A tyrosine on one of the target's helices stands out at this site, amid other aromatic side chains, several glutamates and a neighbouring loop. The target is Suppressor of fused protein (SUFU) from an unclassified Pseudomonas, possibly a single domain of it, and the binder is a nanobody. All structures and changes in binding described here are computed, not measured.

Target sequence: MYEITLDDIWLEKAASSGNAIAQYWVPTSLKQGEIFLLPWRRSEAIEKWYKLSAEGGNPKSMMELAVLLFEKGNIEGFRHWNEQAAVTGYAEFIYGYGSYLAHEPDTYGFPYEPVQGYSLIHSLSILDGGGGMQENVKYKLPLIASKLTPSQILEAKEQSKKWISTHPPLSFFPDKLSR

Starting nanobody: EVQLQASGGGLVQAGGSLRLSCAASGRPISEFSVAWFRQAPGKEREFVTAISMFDGSTSYTDSVKGRFTISRDNAKNTVYLEMNSLKPEDTAVYYCATTLFAYPRPLRKEKDYDYWGQGTQVTVSS

Predicted complex (target, then binder):
Amino acid sequence: MYEITLDDIWLEKAASSGNAIAQYWVPTSLKQGEIFLLPWRRSEAIEKWYKLSAEGGNPKSMMELAVLLFEKGNIEGFRHWNEQAAVTGYAEFIYGYGSYLAHEPDTYGFPYEPVQGYSLIHSLSILDGGGGMQENVKYKLPLIASKLTPSQILEAKEQSKKWISTHPPLSFFPDKLSR
Amino acid sequence: EVQLQASGGGLVQAGGSLRLSCAASGRPISEFSVAWFRQAPGKEREFVTAISMFDGSTSYTDSVKGRFTISRDNAKNTVYLEMNSLKPEDTAVYYCATTLFAYPRPLRKEKDYDYWGQGTQVTVSS
């Protein structure tokens, strides 16, 4: 049996007031068992909150909603929210979506758009710091390039430049531990 | 395609420690969320721990929390499972598994993972 804490009450109040970050954390806490609801209604509450949060622009909620839709067999909804997540500019989403469009690989039925896929992955080349994303980009770009003509690569790089100017890539780890 | 090699198993006394490795080849391990599963004799394969490629977040089954630690070393293309305070009930074949999807949280179900390594045996004696 779980207890409702004062923090849970404040979190739910913020979510009810339209705060997209709180709208992410309410259903996330429900899935972890931190906020108690009647079991038969928990699934409905989780999906509704993630939908509100995703529509409010929260990128983690977009992917949580995509997973829920995939589990229900709604593959079109899964693809839609993957695309919307990439538009937020976060590197992991851009990498995933770009890979799916280039079919490197894709098991979810994304359209085959290797020029756009290359463009998205190439936009991640400007990220500072090491770590896995730079290794991922270094690995992936040659694979996609092998599917493109030289003029298509130039086209993709121009698209990438436009993408960067309007949606600069972001890291989901920008909130390094504060001191 | 990614090929996974799990290693580091062995025989250890209760209270001892082991470090398992899941070495990837063919693709960067950093592309994947990675999990360890285990299967004890006569039982179903069960989730142990996972690390998400999305934000590096981790999840642990309750029976191993505080004793096991998952980590990733991208330079070595390897994921590790540090197992401390081992108990006889930890005896199992341990498998690493990967998936390419950038999930917002660590995935816990067998069906969530696309690529599987061969297992490594861990035996904890009383």

Numbering runs sequentially along each chain, without an antibody scheme. Every replacement is in the nanobody, and each variant is compared with the parent sequence, the best design up to that point.

What does F101W/R105K do? In CDR3, F101 rests against target V67 and F78, while R105 forms a salt bridge with target E64 and lies near the like-charged K31.

Result: Predicted affinity is far lower, and no reliable pose emerges. Tryptophan may be too bulky here, but its effect cannot be separated from the lysine's.

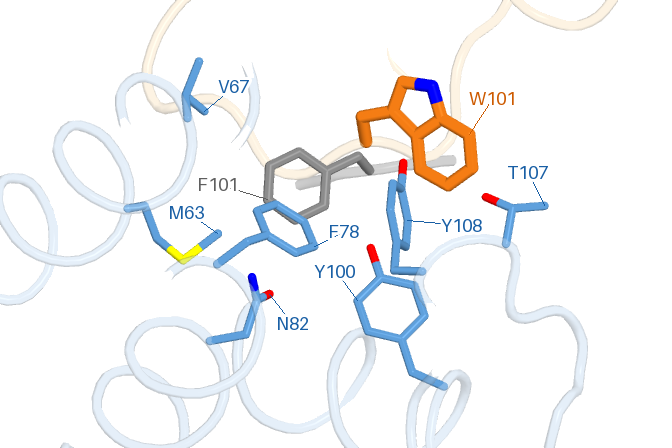
F101W overlaid on the parent's pose, with the old side chain gray, the new one orange and target residues, including V67, F78 and Y108, blue. Here and below, any dashes link polar atoms that lie close in one sampled model; the text follows the consensus of the predictions, so the two can differ.

How does F101Y/Y103W fare? Both CDR3 rings touch target V67, and F101 also reaches F78.

Result: The modelled interaction gets much weaker, again without a dependable pose. An added hydroxyl in nonpolar surroundings or a larger ring at 103 could be responsible.

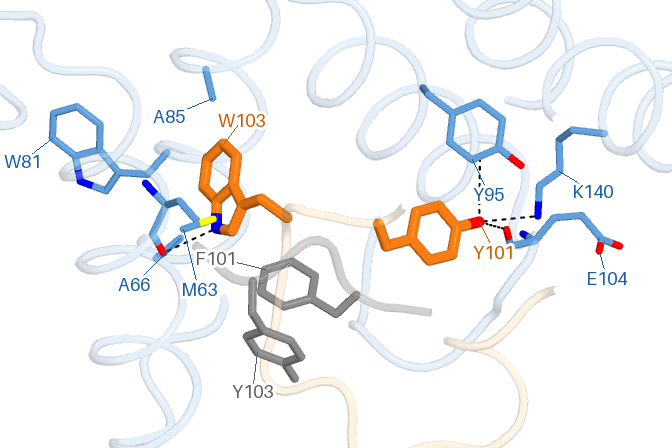
F101Y/Y103W, shown with target M63, W81, Y95 and E104.

What follows from A102Y? This CDR3 alanine only grazes target M63, E92, F93 and Y100.

Result: Predicted affinity rises sharply, and this becomes the parent sequence. The tyrosine lies against target Y95, G96, S99 and Y100. Binder F101 gains target F70 and Y108, while binder P104 loses M63. The ring probably fills space that alanine leaves empty, helped by target G96 having no side chain to obstruct it.

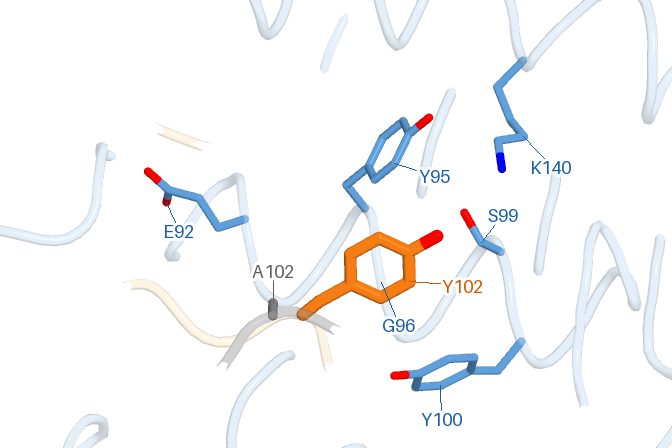
A102Y with target Y95, G96, S99 and Y100.

What is the effect of L100S? In CDR3, L100 sits against target P105 and Y108, and its backbone hydrogen-bonds to target Y100.

Result: Predicted binding is weaker, so leucine stays. Serine still touches target P105 and makes hydrogen bonds to D106 and Y108. These apparently fail to compensate for leucine's nonpolar packing and the lost backbone bond.

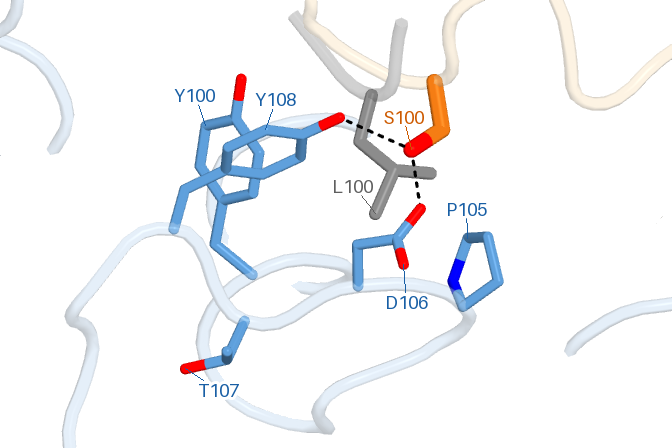
L100S with target Y100, P105, D106 and Y108.

What happens with P104I/D112S, both in CDR3? P104 contacts target F93 and F173, and D112 lies near the like-charged target E71.

Result: Predicted affinity is about the same, and the parent sequence is retained. Isoleucine meets target E92 instead, and serine only brushes F70. Lost aromatic contacts might offset relief from repulsion, or neither may matter much.

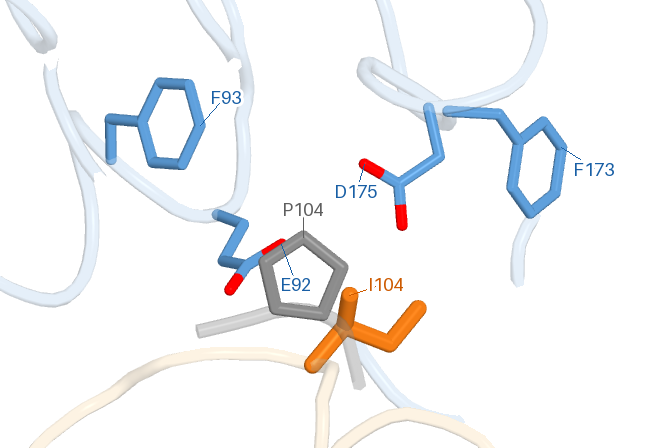
P104I with target E92, F93 and F173.

How does L100F/Y102E compare? L100 contacts target Y100, P105 and Y108, while Y102 covers the target helix at Y95, G96, S99 and Y100.

Result: Predicted affinity falls steeply, and the model finds no convincing pose. Putting a charge on the largely uncharged surface beneath the ring is a plausible cause, though phenylalanine may also crowd the target loop.

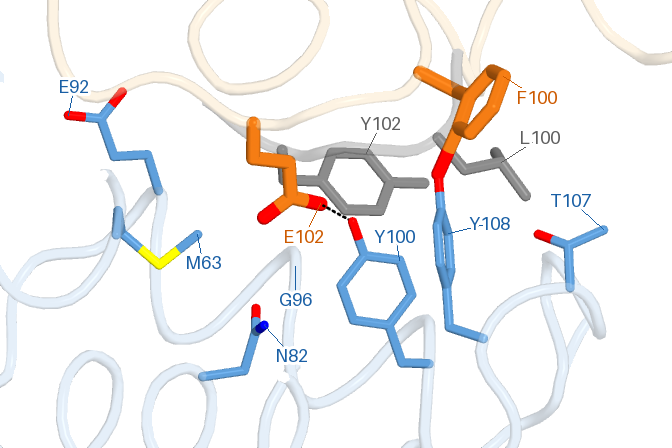
L100F/Y102E with target E92, G96, Y100 and Y108.

What does Y102G/K109R bring? It replaces that same ring along with a CDR3 lysine that forms a salt bridge to target E71.

Result: Predicted binding is much weaker, with no trustworthy pose. Arginine preserves the charge, whereas glycine removes the side chain and loosens the backbone, making it the likelier culprit.

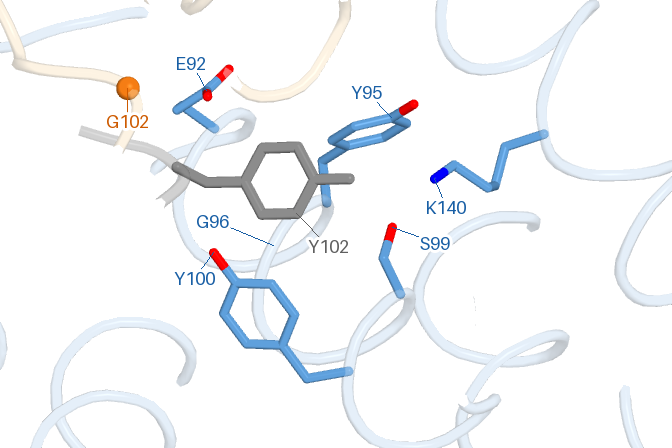
Y102G with target Y95, G96, S99 and Y100.

What comes of R27N/F54L? R27 in CDR1 pairs with target E104, touches P105 and lies near the like-charged K140. F54 in CDR2 rests on target E92 and M133.

Result: The modelled interaction gets weaker, and neither replacement is kept. Asparagine just skims target Y139, leucine retains only E92, and binder P104 loses target F93. The missing salt bridge, the reduced packing or both could account for this.

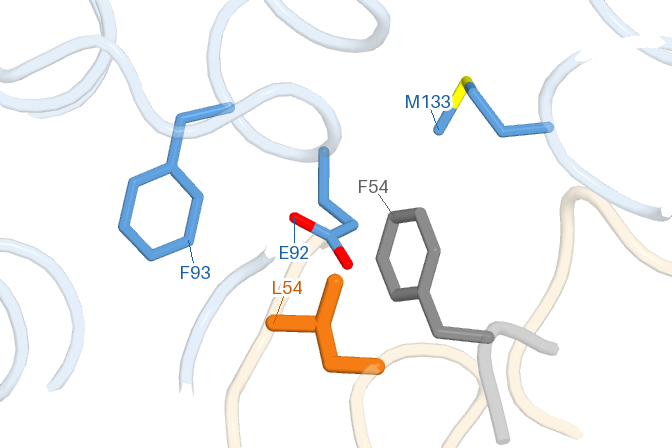
F54L with target E92, F93 and M133.

What does D112L change? The aspartate it replaces sits close to the negative charge of target E71.

Result: Predicted affinity is essentially unchanged, so the parent sequence stands. Leucine packs against target V67 and F70, and binder K109 adds packing with E71, but binder F101 loses F70 and Y108. The gains and losses may cancel.

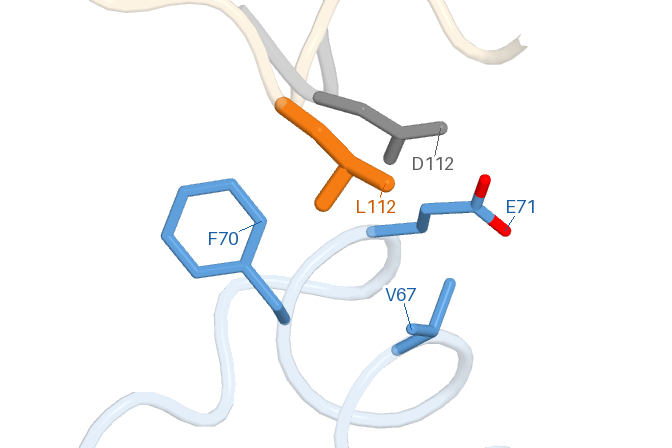
D112L with target V67, F70 and E71.

What is the outcome of D55F/K111N? D55 in CDR2 is near the like-charged target D175. K111 in CDR3 leans on target E71 and hydrogen-bonds to its backbone.

Result: Predicted binding holds roughly level, and the variant is set aside. Phenylalanine reaches target E92 and F172, while asparagine makes no lasting contact. Binder P104 regains target M63, but binder L100 loses its backbone bond to target Y100. This may be another even trade.

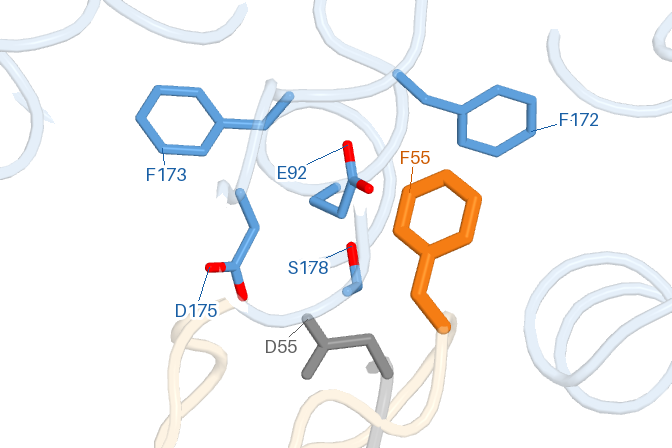
D55F with target E92, F172 and D175.

How does P28L/F101I perform? P28 in CDR1 touches target Y139, and F101 sits among target V67, F70, F78 and Y108.

Result: Predicted affinity is higher, and both replacements enter the parent sequence. Leucine keeps the Y139 contact. Isoleucine gives up target V67, retains F70, F78 and Y108, and adds a backbone hydrogen bond to Y108. Binder K109 also packs against target E71. A compact nonpolar side chain may seat the loop better than a ring, although position 28 could contribute.

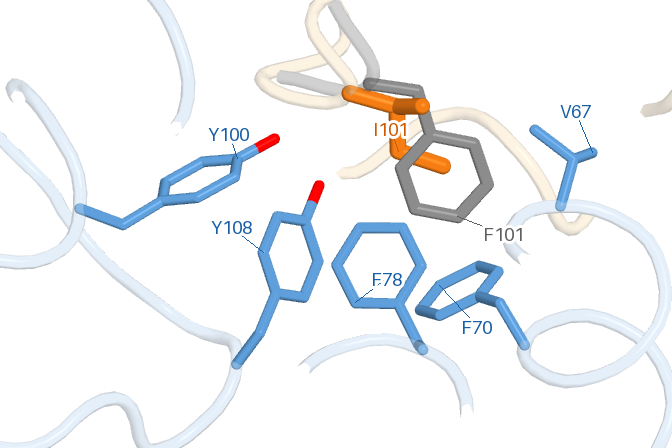
F101I with target V67, F70, F78 and Y108.

What happens with Y102E/R105F? Y102 packs along the target helix from Y95 to Y100, with a backbone hydrogen bond to the latter. R105 pairs with target E64, close to K31.

Result: The modelled interaction gets far weaker, so the parent sequence remains. The pose moves, leaving glutamate barely reaching target E92 and phenylalanine barely reaching V67. Binder Y103 now meets target E92, F93 and F173, and binder R27 leaves E104, P105 and K140. Losing the ring at 102 probably unseats the loop, though position 105 may share the blame.

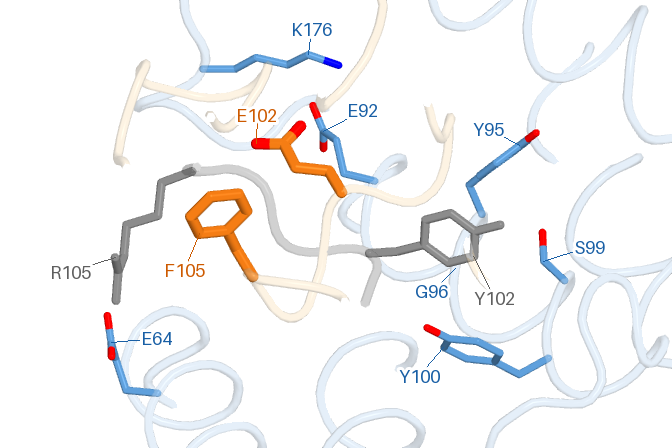
Y102E/R105F with target E64, E92, Y95 and Y100.

What does L28P/R105G do? It restores proline where L28 touches target Y139, and replaces the arginine lying near target E64 and K31.

Result: Predicted affinity rises, giving a new parent sequence. Proline keeps target Y139, glycine has no stable contact, and binder Y102 gains target P105. Binder E31 loses its salt bridge to target K140, while binder K109 loses packing, and K111 a hydrogen bond, with target E71. The contacts do not readily explain the gain. Glycine may relax the loop or relieve repulsion from target K31, but the proline's share is unresolved.

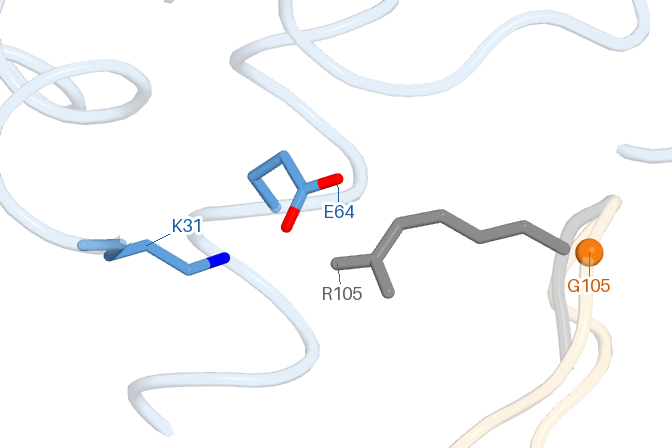
R105G with target K31 and E64.

What is the effect of T99V? This CDR3 threonine makes only glancing contact with target Y108.

Result: Predicted binding is far weaker and no credible pose is found, so threonine stays. So little contact cannot explain the drop. Valine is similar in shape but lacks the hydroxyl, which may help support the loop.

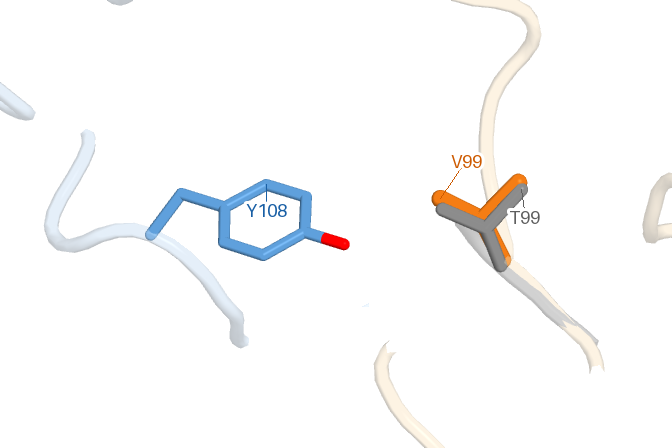
T99V overlaid on the parent's pose, beside target Y108.

How does F54V/Y102M fare? F54 contacts target E92, Y95 and M133, and Y102 spans target Y95, G96, S99, Y100 and P105.

Result: Predicted affinity is much lower, and the parent sequence is kept. In a shifted pose, valine scarcely reaches target E92. Methionine retains target Y95, G96 and the backbone bond to Y100, but covers less surface. Binder E31 loses its hydrogen bond to target Y139, and binder L100 leaves T107 and Y108. Both rings may help hold the pose.

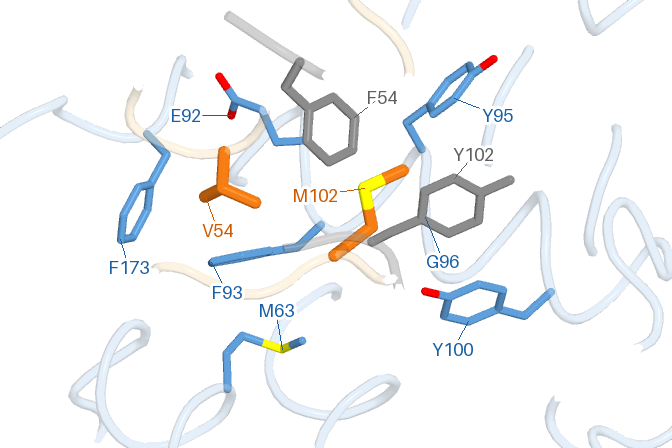
F54V/Y102M with target E92, Y95, G96 and Y100.

The best design overall carries F101I/A102Y/R105G. Its interface is modelled with confidence, and its predicted binding is far stronger than the starting nanobody's.

Final nanobody: EVQLQASGGGLVQAGGSLRLSCAASGRPISEFSVAWFRQAPGKEREFVTAISMFDGSTSYTDSVKGRFTISRDNAKNTVYLEMNSLKPEDTAVYYCATTLIYYPGPLRKEKDYDYWGQGTQVTVSS

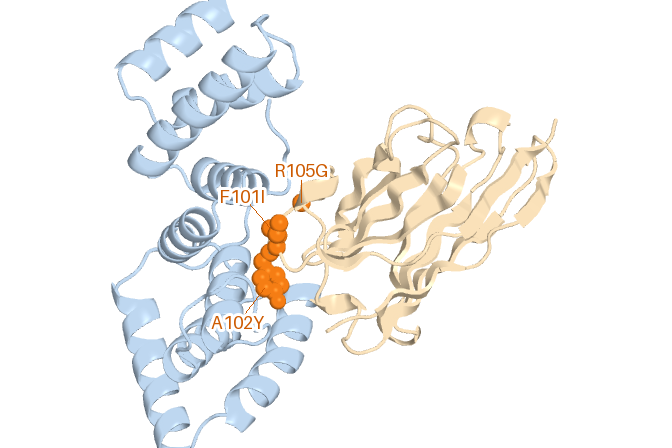
The final complex, with the target pale blue, the binder pale orange and side chains that differ from the start as orange spheres.

The predictions favor a CDR3 that lays nonpolar surface across the target's aromatic residues. The clearest preference is tyrosine at binder 102, over target Y95, G96, S99 and Y100. Beside it, they favor leucine at 100 against the target's P105–Y108 loop, and threonine at 99. With less certainty, since these were changed in pairs, they favor isoleucine at 101 among target F70, F78 and Y108, phenylalanine at 54 near target M133, and glycine at 105.

The modelled results argue against serine at binder 100, valine at 99 and, from paired replacements, giving up the ring at 102 or enlarging those at 101 and 103. Variants removing the like charges at binder 55 or 112 bring no clear predicted benefit, and the salt bridge from 105 to target E64 appears dispensable.